Designing an antibody Fv against an HMA domain-containing protein from Rhodothermales

The binder covers a patch of strands and adjoining loops on an HMA domain-containing protein from Rhodothermales. The strands mix hydrophobic, polar and charged side chains, while the loops carry several acidic residues.

Target sequence: MDTQTPDTLRFGIEGMTCGGCVASATRALERTPGVTVEQLTLDGPAIVRLADGADQNTVRGAVEGAGFQAVFDAE

Starting design: VH: EVQLVESGGGLVQPGRSLKLSCLASGSTSRIGSMKWIRQAPGKGLEWVASINSDGSKTYYADTVKGRFTISRDNARNTLYLQMTSLRSEDTALYYCAAKVFSRFEGSKDFWGPGTVVTVSS VL: EIVLTQSPTTMAASPGEKVTLNCLASSSVDIITWYQQKSGASPKLWIYGTSNLASGVPNRFSGSGSGTSYSLAISSMEAEDVATYYCLHIGDNMQQTFGAGTKLELK

Predicted complex (target, then binder):
């Protein structure tokens, strides 16, 4: 039995300097196919679940499209 | 893991300048934002300044704005704090801190042991 | 400009005792961060996003709160929990304000 388990990606978002910025980043990520936001706070990591072929570049595109910068661990 | 070591502290007279450095070593390729936090003898923590991962954005406490400049040189893995017009109120142990994001562990903070700045006549 | 008032200033607890440390904000805030600092050591991130334990923090710790009232709790005091705990608020333009700290001692 091979059950596909969604990947969890932990990363940072810079450029969120206001209260509405967290909401904007969350919305951009939630609208992205295969991306579900688990956690997003100013003082901690952003945590998302990835499915349906979404990967780090998918997440970067969403975050940068919202006007922020994504910061990732090395692969 | 990341290790941070501050340097450049010392005894200086009011009105003088001092430049602090913080050298990062270890697995430094993913250091995100960095900041300076100070602690006066027997007192609590006070945020001084922050800088984002690529150095393009800087932020300062009102108490140091206009007198202190934070910068970083990512090629040398070094954070700086240029302090001018020093006052006795700036006397403190100055900590360097860095945020590192790990896809396995999330967010981790690394702090150095601090460097002592004493501003006295 | 947010002021964080931590209470009590000093607290002593016996091993096994429940401990609650308070952080009161001068106006409503969204989240509070907590740091632990042991005597002679650098601070460590302890709790972020109000309620998330940092890596390596024992499960006996918890964080909670909303609006102006936030707390850090220890379900069962241990000797290694002796430290000063600071709350922190990160506001607009990344402005950061620490509370004055609560010193937790072993009774």
């Amino acid at each position: 039995m091979d059950t596909q388990t969604p990947d969890t990606l932990r990363f940072g978002i810079e450029g969120m300097t206001c209260g509405g910025c967290v909401a904007s980043a969350t919305r951009a990520l939630e609208r992205t196919p295969g991306v579900t936001v688990e956690q997003l706070t100013l003082d901690g990591p952003a945590i998302v679940r990835l499915a349906d072929g979404a990967d780090q570049n998918t997440v970067r595109g969403a975050v940068e499209g919202a006007g922020f910068q994504a910061v990732f661990d090395a692969e | 893991e990341v290790q941070l070591v501050e340097s450049g502290g010392g005894l200086v007279q009011p009105g003088r300048s001092l430049k602090l450095s913080c050298l990062a070593s270890g697995s430094t390729s993913r250091i995100g934002s960095m900041k300076w936090i100070r602690q006066a003898p027997g007192k609590g923590l006070e945020w001084v300044a922050s800088i984002n991962s690529d150095g393009s954005k800087t932020y300062y406490a009102d108490t140091v704005k206009g007198r202190f400049t934070i910068s970083r040189d990512n090629a040398r893995n070094t954070l700086y704090l240029q302090m001018t017009s020093l006052r006795s109120e700036d006397t403190a142990l100055y900590y360097c801190a860095a945020k590192v994001f790990s896809r396995f562990e999330g967010s981790k903070d690394f702090w150095g042991p601090g460097t002592v700045v004493t501003v006295s006549s | 400009e947010i002021v964080l008032t931590q209470s009590p200033t000093t607290m002593a607890a016996s091993p096994g005792e429940k401990v609650t440390l308070n952080c009161l904000a001068s106006s409503s805030v969204d989240i509070i961060t907590w740091y632990q600092q042991k005597s002679g050591a650098s601070p460590k991130l302890w709790i972020y996003g109000t309620s998330n334990l940092a890596s390596g923090v024992p499960n006996r710790f918890s964080g909670s709160g909303s609006g102006t009232s936030y707390s850090l709790a220890i379900s069962s005091m241990e000797a290694e929990d002796v430290a000063t705990y600071y709350c922190l608020h990160i506001g607009d333009n990344m402005q950061q304000t620490f509370g004055a700290g609560t010193k937790l001692e072993l009774k």

Numbering runs sequentially along each chain and follows no antibody scheme. Binder residues are marked heavy or light, and all others belong to the target. Every structure here is modeled and every outcome is a prediction drawn from it, with nothing measured.

At the start, heavy F101 in CDR-H3 lies against target F11, G12, P45 and V71, and heavy S53 hydrogen-bonds to E14. Heavy R30 and heavy R103 meet D73, heavy K99 and several light residues surround D43, and heavy Y59 and light N93 reach T17.

Round 1. Problem: Could heavy S53Q/F101R weaken the interaction with the target? Solution: Yes, it is predicted to weaken it greatly. The variant cannot be placed reliably, so its contacts are unknown. Arginine may be a poor substitute for a ring against F11, G12, P45 and V71, and glutamine may be too long to copy serine's bonding to E14, but neither swap can be blamed alone.

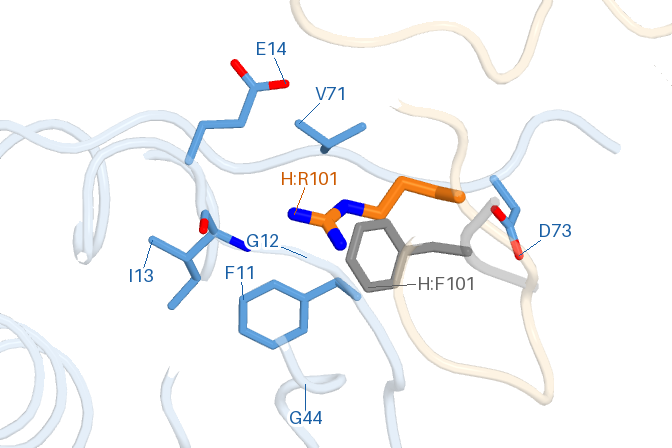
Heavy F101R is shown near target F11, G12, E14 and V71, with the old side chain gray, the new one orange and target residues blue. Throughout, dashed lines are the polar contacts of just the one model drawn; the text goes by what most predictions agree on, which may be fewer bonds.

Round 2. Problem: Assess whether heavy S53H damages binding. Solution: It does; predicted binding suffers. Histidine in CDR-H2 keeps the hydrogen bonds to E14 and adds packing against E14, Q69 and V71. Other contacts form too, but heavy K99 and light I90 lose their hold on D43. The larger ring may gain locally at that loop's expense.

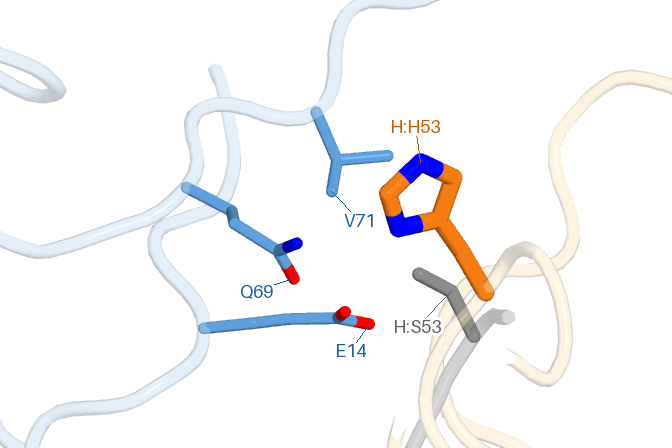
Heavy S53H is shown with target E14, Q69 and V71.

Round 3. Problem: Does heavy S29G/F104Y bring stronger binding than the starting design has? Solution: Yes, stronger binding is predicted, and both swaps are kept. Heavy position 29 grazes D73 instead of A74, and either ring at heavy 104 only skims R10. Elsewhere, heavy R30 gains V71, light I31 gains L42, and light I90 moves from D43 to L42. This hydrophobic packing may explain the gain, though each swap's share is unknown.

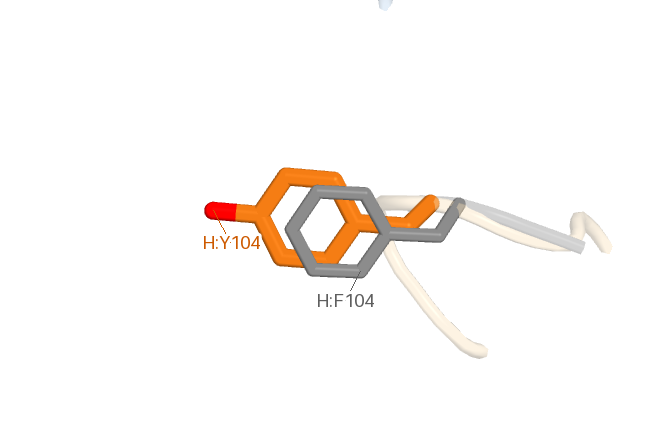
Heavy F104Y is shown with no target residue close enough to draw.

Round 4. Problem: Could heavy G32A/R103Y weaken the interaction? Solution: Yes, the modeled interaction is far weaker. Alanine, like glycine, hardly reaches E14 and V71. Heavy R103 packs against D73, bonds to it through its own backbone and forms a salt bridge with E75, whereas tyrosine merely brushes T8 and R10. Heavy R30 trades V71 and F72 for a salt bridge with D73, and heavy S33 loses its bond to E14. Removing arginine from an acidic loop is a plausible cause, but it is not isolated here.

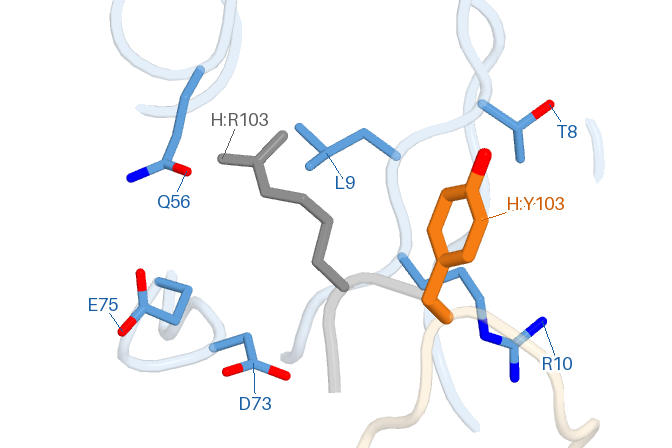
Heavy R103Y is shown near target T8, R10, D73 and E75.

Round 5. Problem: Assess whether heavy E105W damages binding. Solution: It doesn't; computed binding improves, and the swap is carried forward. Both side chains only graze R10. Nearby, heavy R103 gains a backbone hydrogen bond to R10 and gives up its salt bridge with E75. Tryptophan may therefore help indirectly, by changing how CDR-H3 sits.

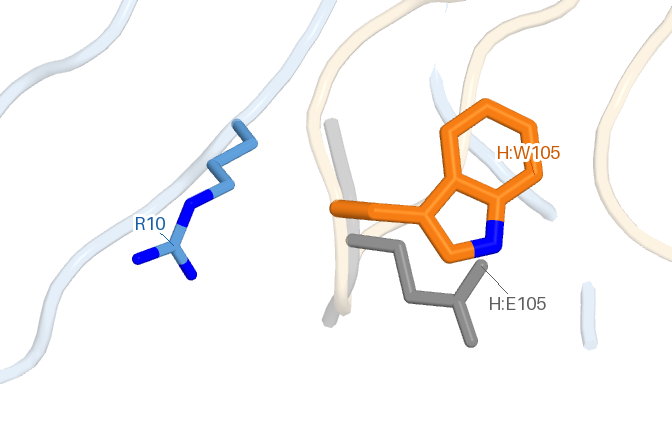
Heavy E105W is shown with target R10.

Round 6. Problem: Does heavy R30F/light Y48D bind more strongly than the best design so far? Solution: No, predicted binding weakens sharply. Phenylalanine keeps arginine's contact with V71 but loses its packing and hydrogen bond with F72. Light Y48, a framework residue, bonds to Q39 and covers D43, G44 and P45. Aspartate there bonds to the G44 backbone but sets a negative charge beside D43, which loses light I31 and light T33. Repulsion is a likely contributor, although either swap could be costly.

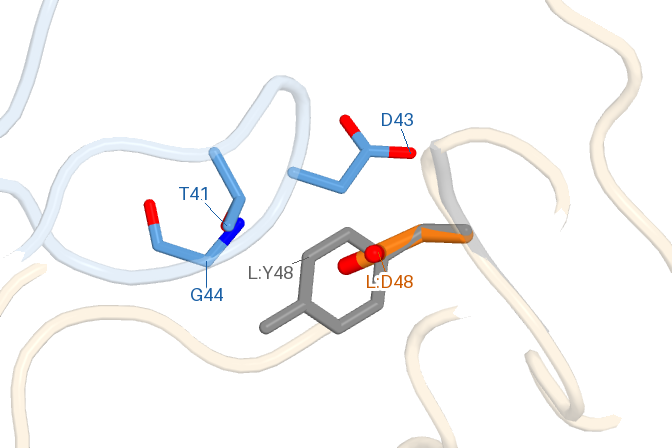
Light Y48D is shown with target T41, D43 and G44, the old binder laid onto the new pose.

Round 7. Problem: Could heavy N52F/light G91Q weaken the interaction? Solution: Yes, it is expected to. Phenylalanine turns a faint contact with E14 and Q69 into packing, while glutamine, like glycine, scarcely meets T17. New hydrogen bonds reach Q69 and T17, but heavy R30 loses its bond to F72, heavy Y59 leaves T17 and light I31 leaves D43. These losses seem to outweigh the gains.

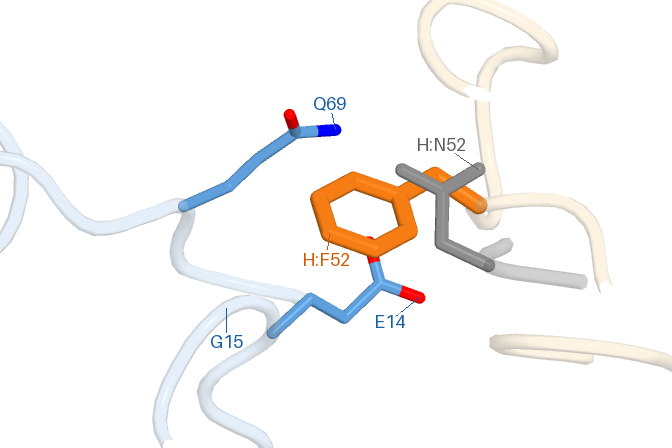
Heavy N52F is shown with target E14, G15 and Q69.

Round 8. Problem: Assess whether heavy S33M/D109E damages binding. Solution: It doesn't; predicted binding improves, and both swaps stay. Methionine in CDR-H1 keeps the backbone hydrogen bond to E14 and now also rests against that residue. Neither acid at heavy 109 makes lasting contact with the target. A flexible side chain adding packing without disturbing other contacts is the simplest explanation, but methionine is not tested alone.

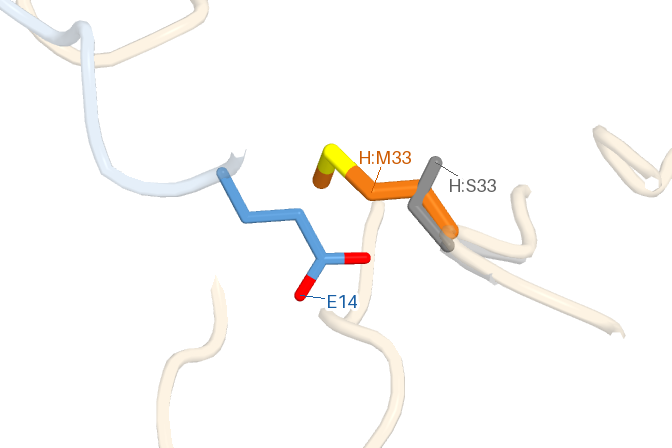
Heavy S33M is shown with target E14.

Round 9. Problem: Does light Y48E/D92E bring stronger binding than that of the best design so far? Solution: No, modeled binding is much weaker. Light E48 bonds to the G44 backbone but lacks tyrosine's bond to Q39 and its packing across D43, G44 and P45. Light E92 loses aspartate's bond to the G19 backbone, which light D30 takes up. Light I31 and light G49 also release D43, again suggesting that an acid suits this loop poorly, though the second swap may contribute.

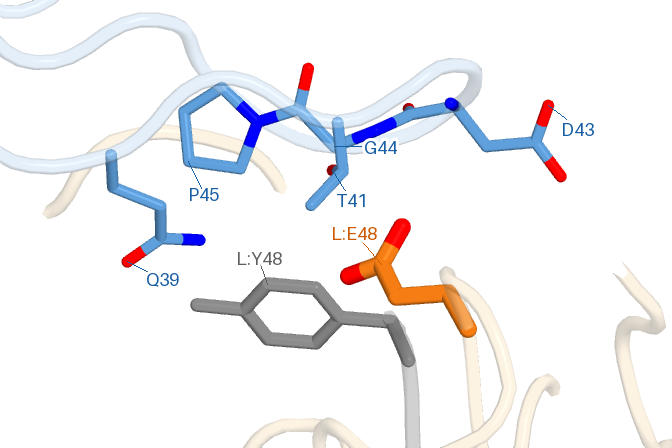
Light Y48E is shown near target Q39, D43, G44 and P45.

Round 10. Problem: Could heavy R103W weaken the interaction? Solution: Yes, a weaker interaction is predicted. Tryptophan keeps the backbone hydrogen bond to D73 and lies against it, but loses arginine's backbone bond to R10 and its bonding and packing with E75. A long, positive hydrogen-bond donor probably suits this acidic stretch better than an aromatic ring, which also fits the tyrosine in round 4.

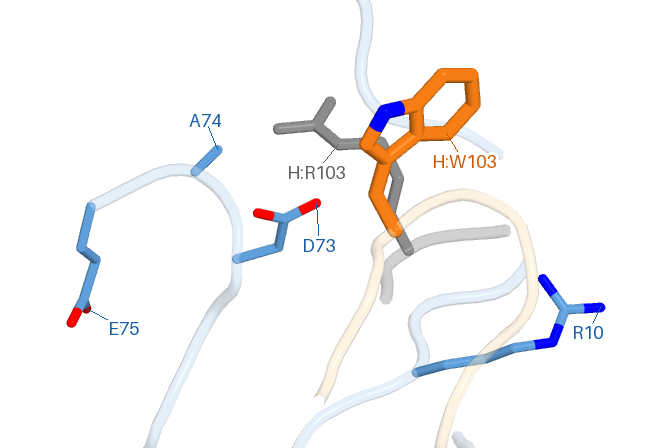
Heavy R103W is shown with target R10, D73, A74 and E75.

Round 11. Problem: Assess whether heavy G106L damages binding. Solution: It does; computed binding suffers badly. Glycine only skims R10 and P45, and leucine does no more with D43, G44 and P45. Meanwhile the hydrogen bonds from heavy R30 to F72 and from heavy R103 to R10 disappear. Direct contacts hardly explain so large a drop. Glycine may allow a CDR-H3 shape that leucine cannot adopt.

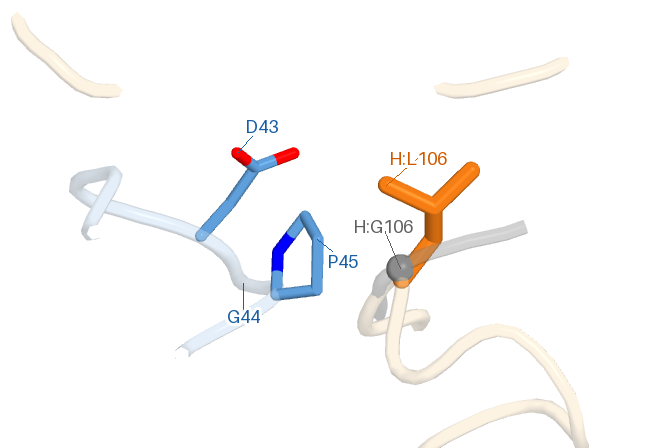
Heavy G106L is shown with target D43, G44 and P45, the old binder laid onto the new pose.

Round 12. Problem: Does light I32N/G49P strengthen binding over the best design so far? Solution: No, predicted binding falls steeply. Asparagine loses isoleucine's slight touch on D43. Proline presses against L42 and D43 but, having no amide hydrogen, cannot donate a backbone hydrogen bond, and glycine's bond to D43 is gone. The binder shifts, with heavy F101 gaining packing while heavy R30, heavy Y59 and heavy K99 lose contacts. Proline is the likelier cause, although the swaps are not separated.

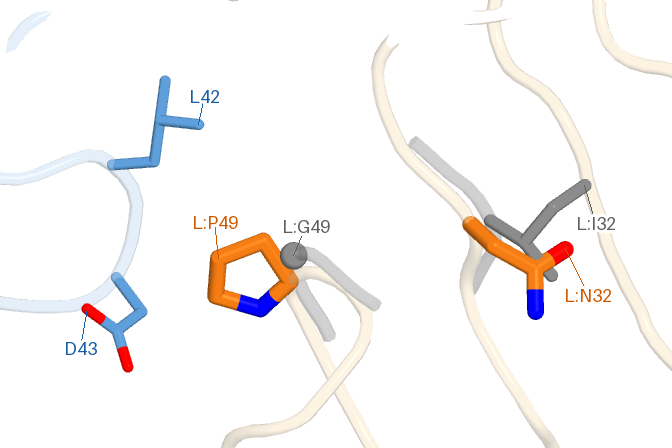
Light I32N/G49P is shown with target L42 and D43, the old binder laid onto the new pose.

Round 13. Problem: Could light Y48D alone weaken the interaction? Solution: Yes, it is predicted to weaken it severely. Aspartate still touches D43 but loses tyrosine's contacts with Q39, G44 and P45. As in round 6, light I31 and light T33 let go of D43, and heavy Y59 leaves T17. This swap is thus enough for a large loss, probably because it both removes a broad ring and brings like charges together.

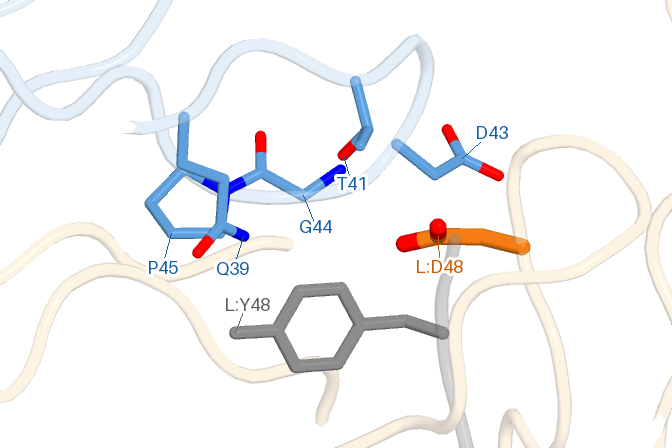
Light Y48D is shown near target Q39, D43, G44 and P45.

Round 14. Problem: Assess whether light N93S damages binding. Solution: It doesn't; modeled binding stays about the same, and the swap is not adopted. Both residues hold T17 through a backbone-to-backbone hydrogen bond, which probably explains why shortening this CDR-L3 side chain matters little.

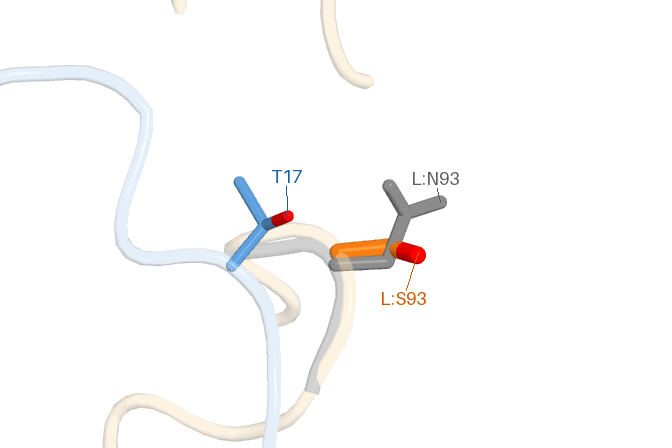
Light N93S is shown with target T17.

Round 15. Problem: Does heavy K99H bring stronger binding than that of the best design so far? Solution: No, binding is expected to weaken. Lysine hydrogen-bonds to the D43 backbone, whereas histidine hardly reaches that residue. Being shorter and mostly neutral, it is probably a poorer partner there, and new packing of heavy R30 against D73 does not compensate.

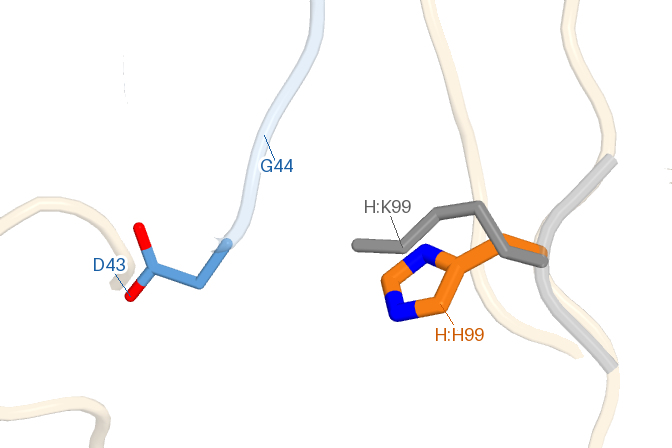
Heavy K99H is shown with target D43 and G44.

The best design overall comes from round 8. It carries heavy S29G/S33M/F104Y/E105W/D109E with an unchanged light chain. Its interface is modeled with confidence, and it is predicted to bind far better than the start.

Final design: VH: EVQLVESGGGLVQPGRSLKLSCLASGSTGRIGMMKWIRQAPGKGLEWVASINSDGSKTYYADTVKGRFTISRDNARNTLYLQMTSLRSEDTALYYCAAKVFSRYWGSKEFWGPGTVVTVSS VL: EIVLTQSPTTMAASPGEKVTLNCLASSSVDIITWYQQKSGASPKLWIYGTSNLASGVPNRFSGSGSGTSYSLAISSMEAEDVATYYCLHIGDNMQQTFGAGTKLELK

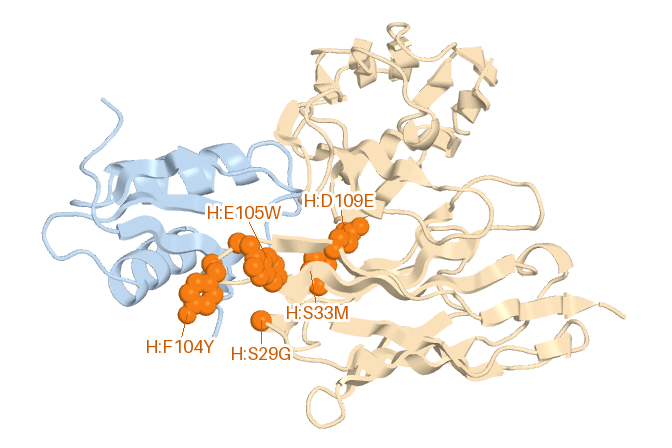
The whole final complex is shown with the target pale blue, the binder pale orange and the side chains that differ from the start as orange spheres.

Around the target's D43 loop, the predictions favor tyrosine at light 48 to cover the loop and bond to Q39, and a long, positive donor at heavy 99. For the acidic D73 to E75 stretch they favor arginine at heavy 103, with glycine nearby at heavy 106. At E14, small polar heavy S53 fares better than histidine. Paired swaps suggest, less firmly, keeping the heavy F101 ring on the hydrophobic strand patch, heavy R30 against V71 and F72, and light G49 for its backbone bond to D43. Light 93 reaches T17 through its backbone and accepts asparagine or serine.

The predicted gains come from positions whose side chains initially make little or no contact: tryptophan at heavy 105 and, as pairs, heavy S29G/F104Y and heavy S33M/D109E. The predictions favor exploring such margins while avoiding acids at light 48, aromatic rings at heavy 103, bulk at heavy 106, probably proline at light 49, and new packing that costs established hydrogen bonds.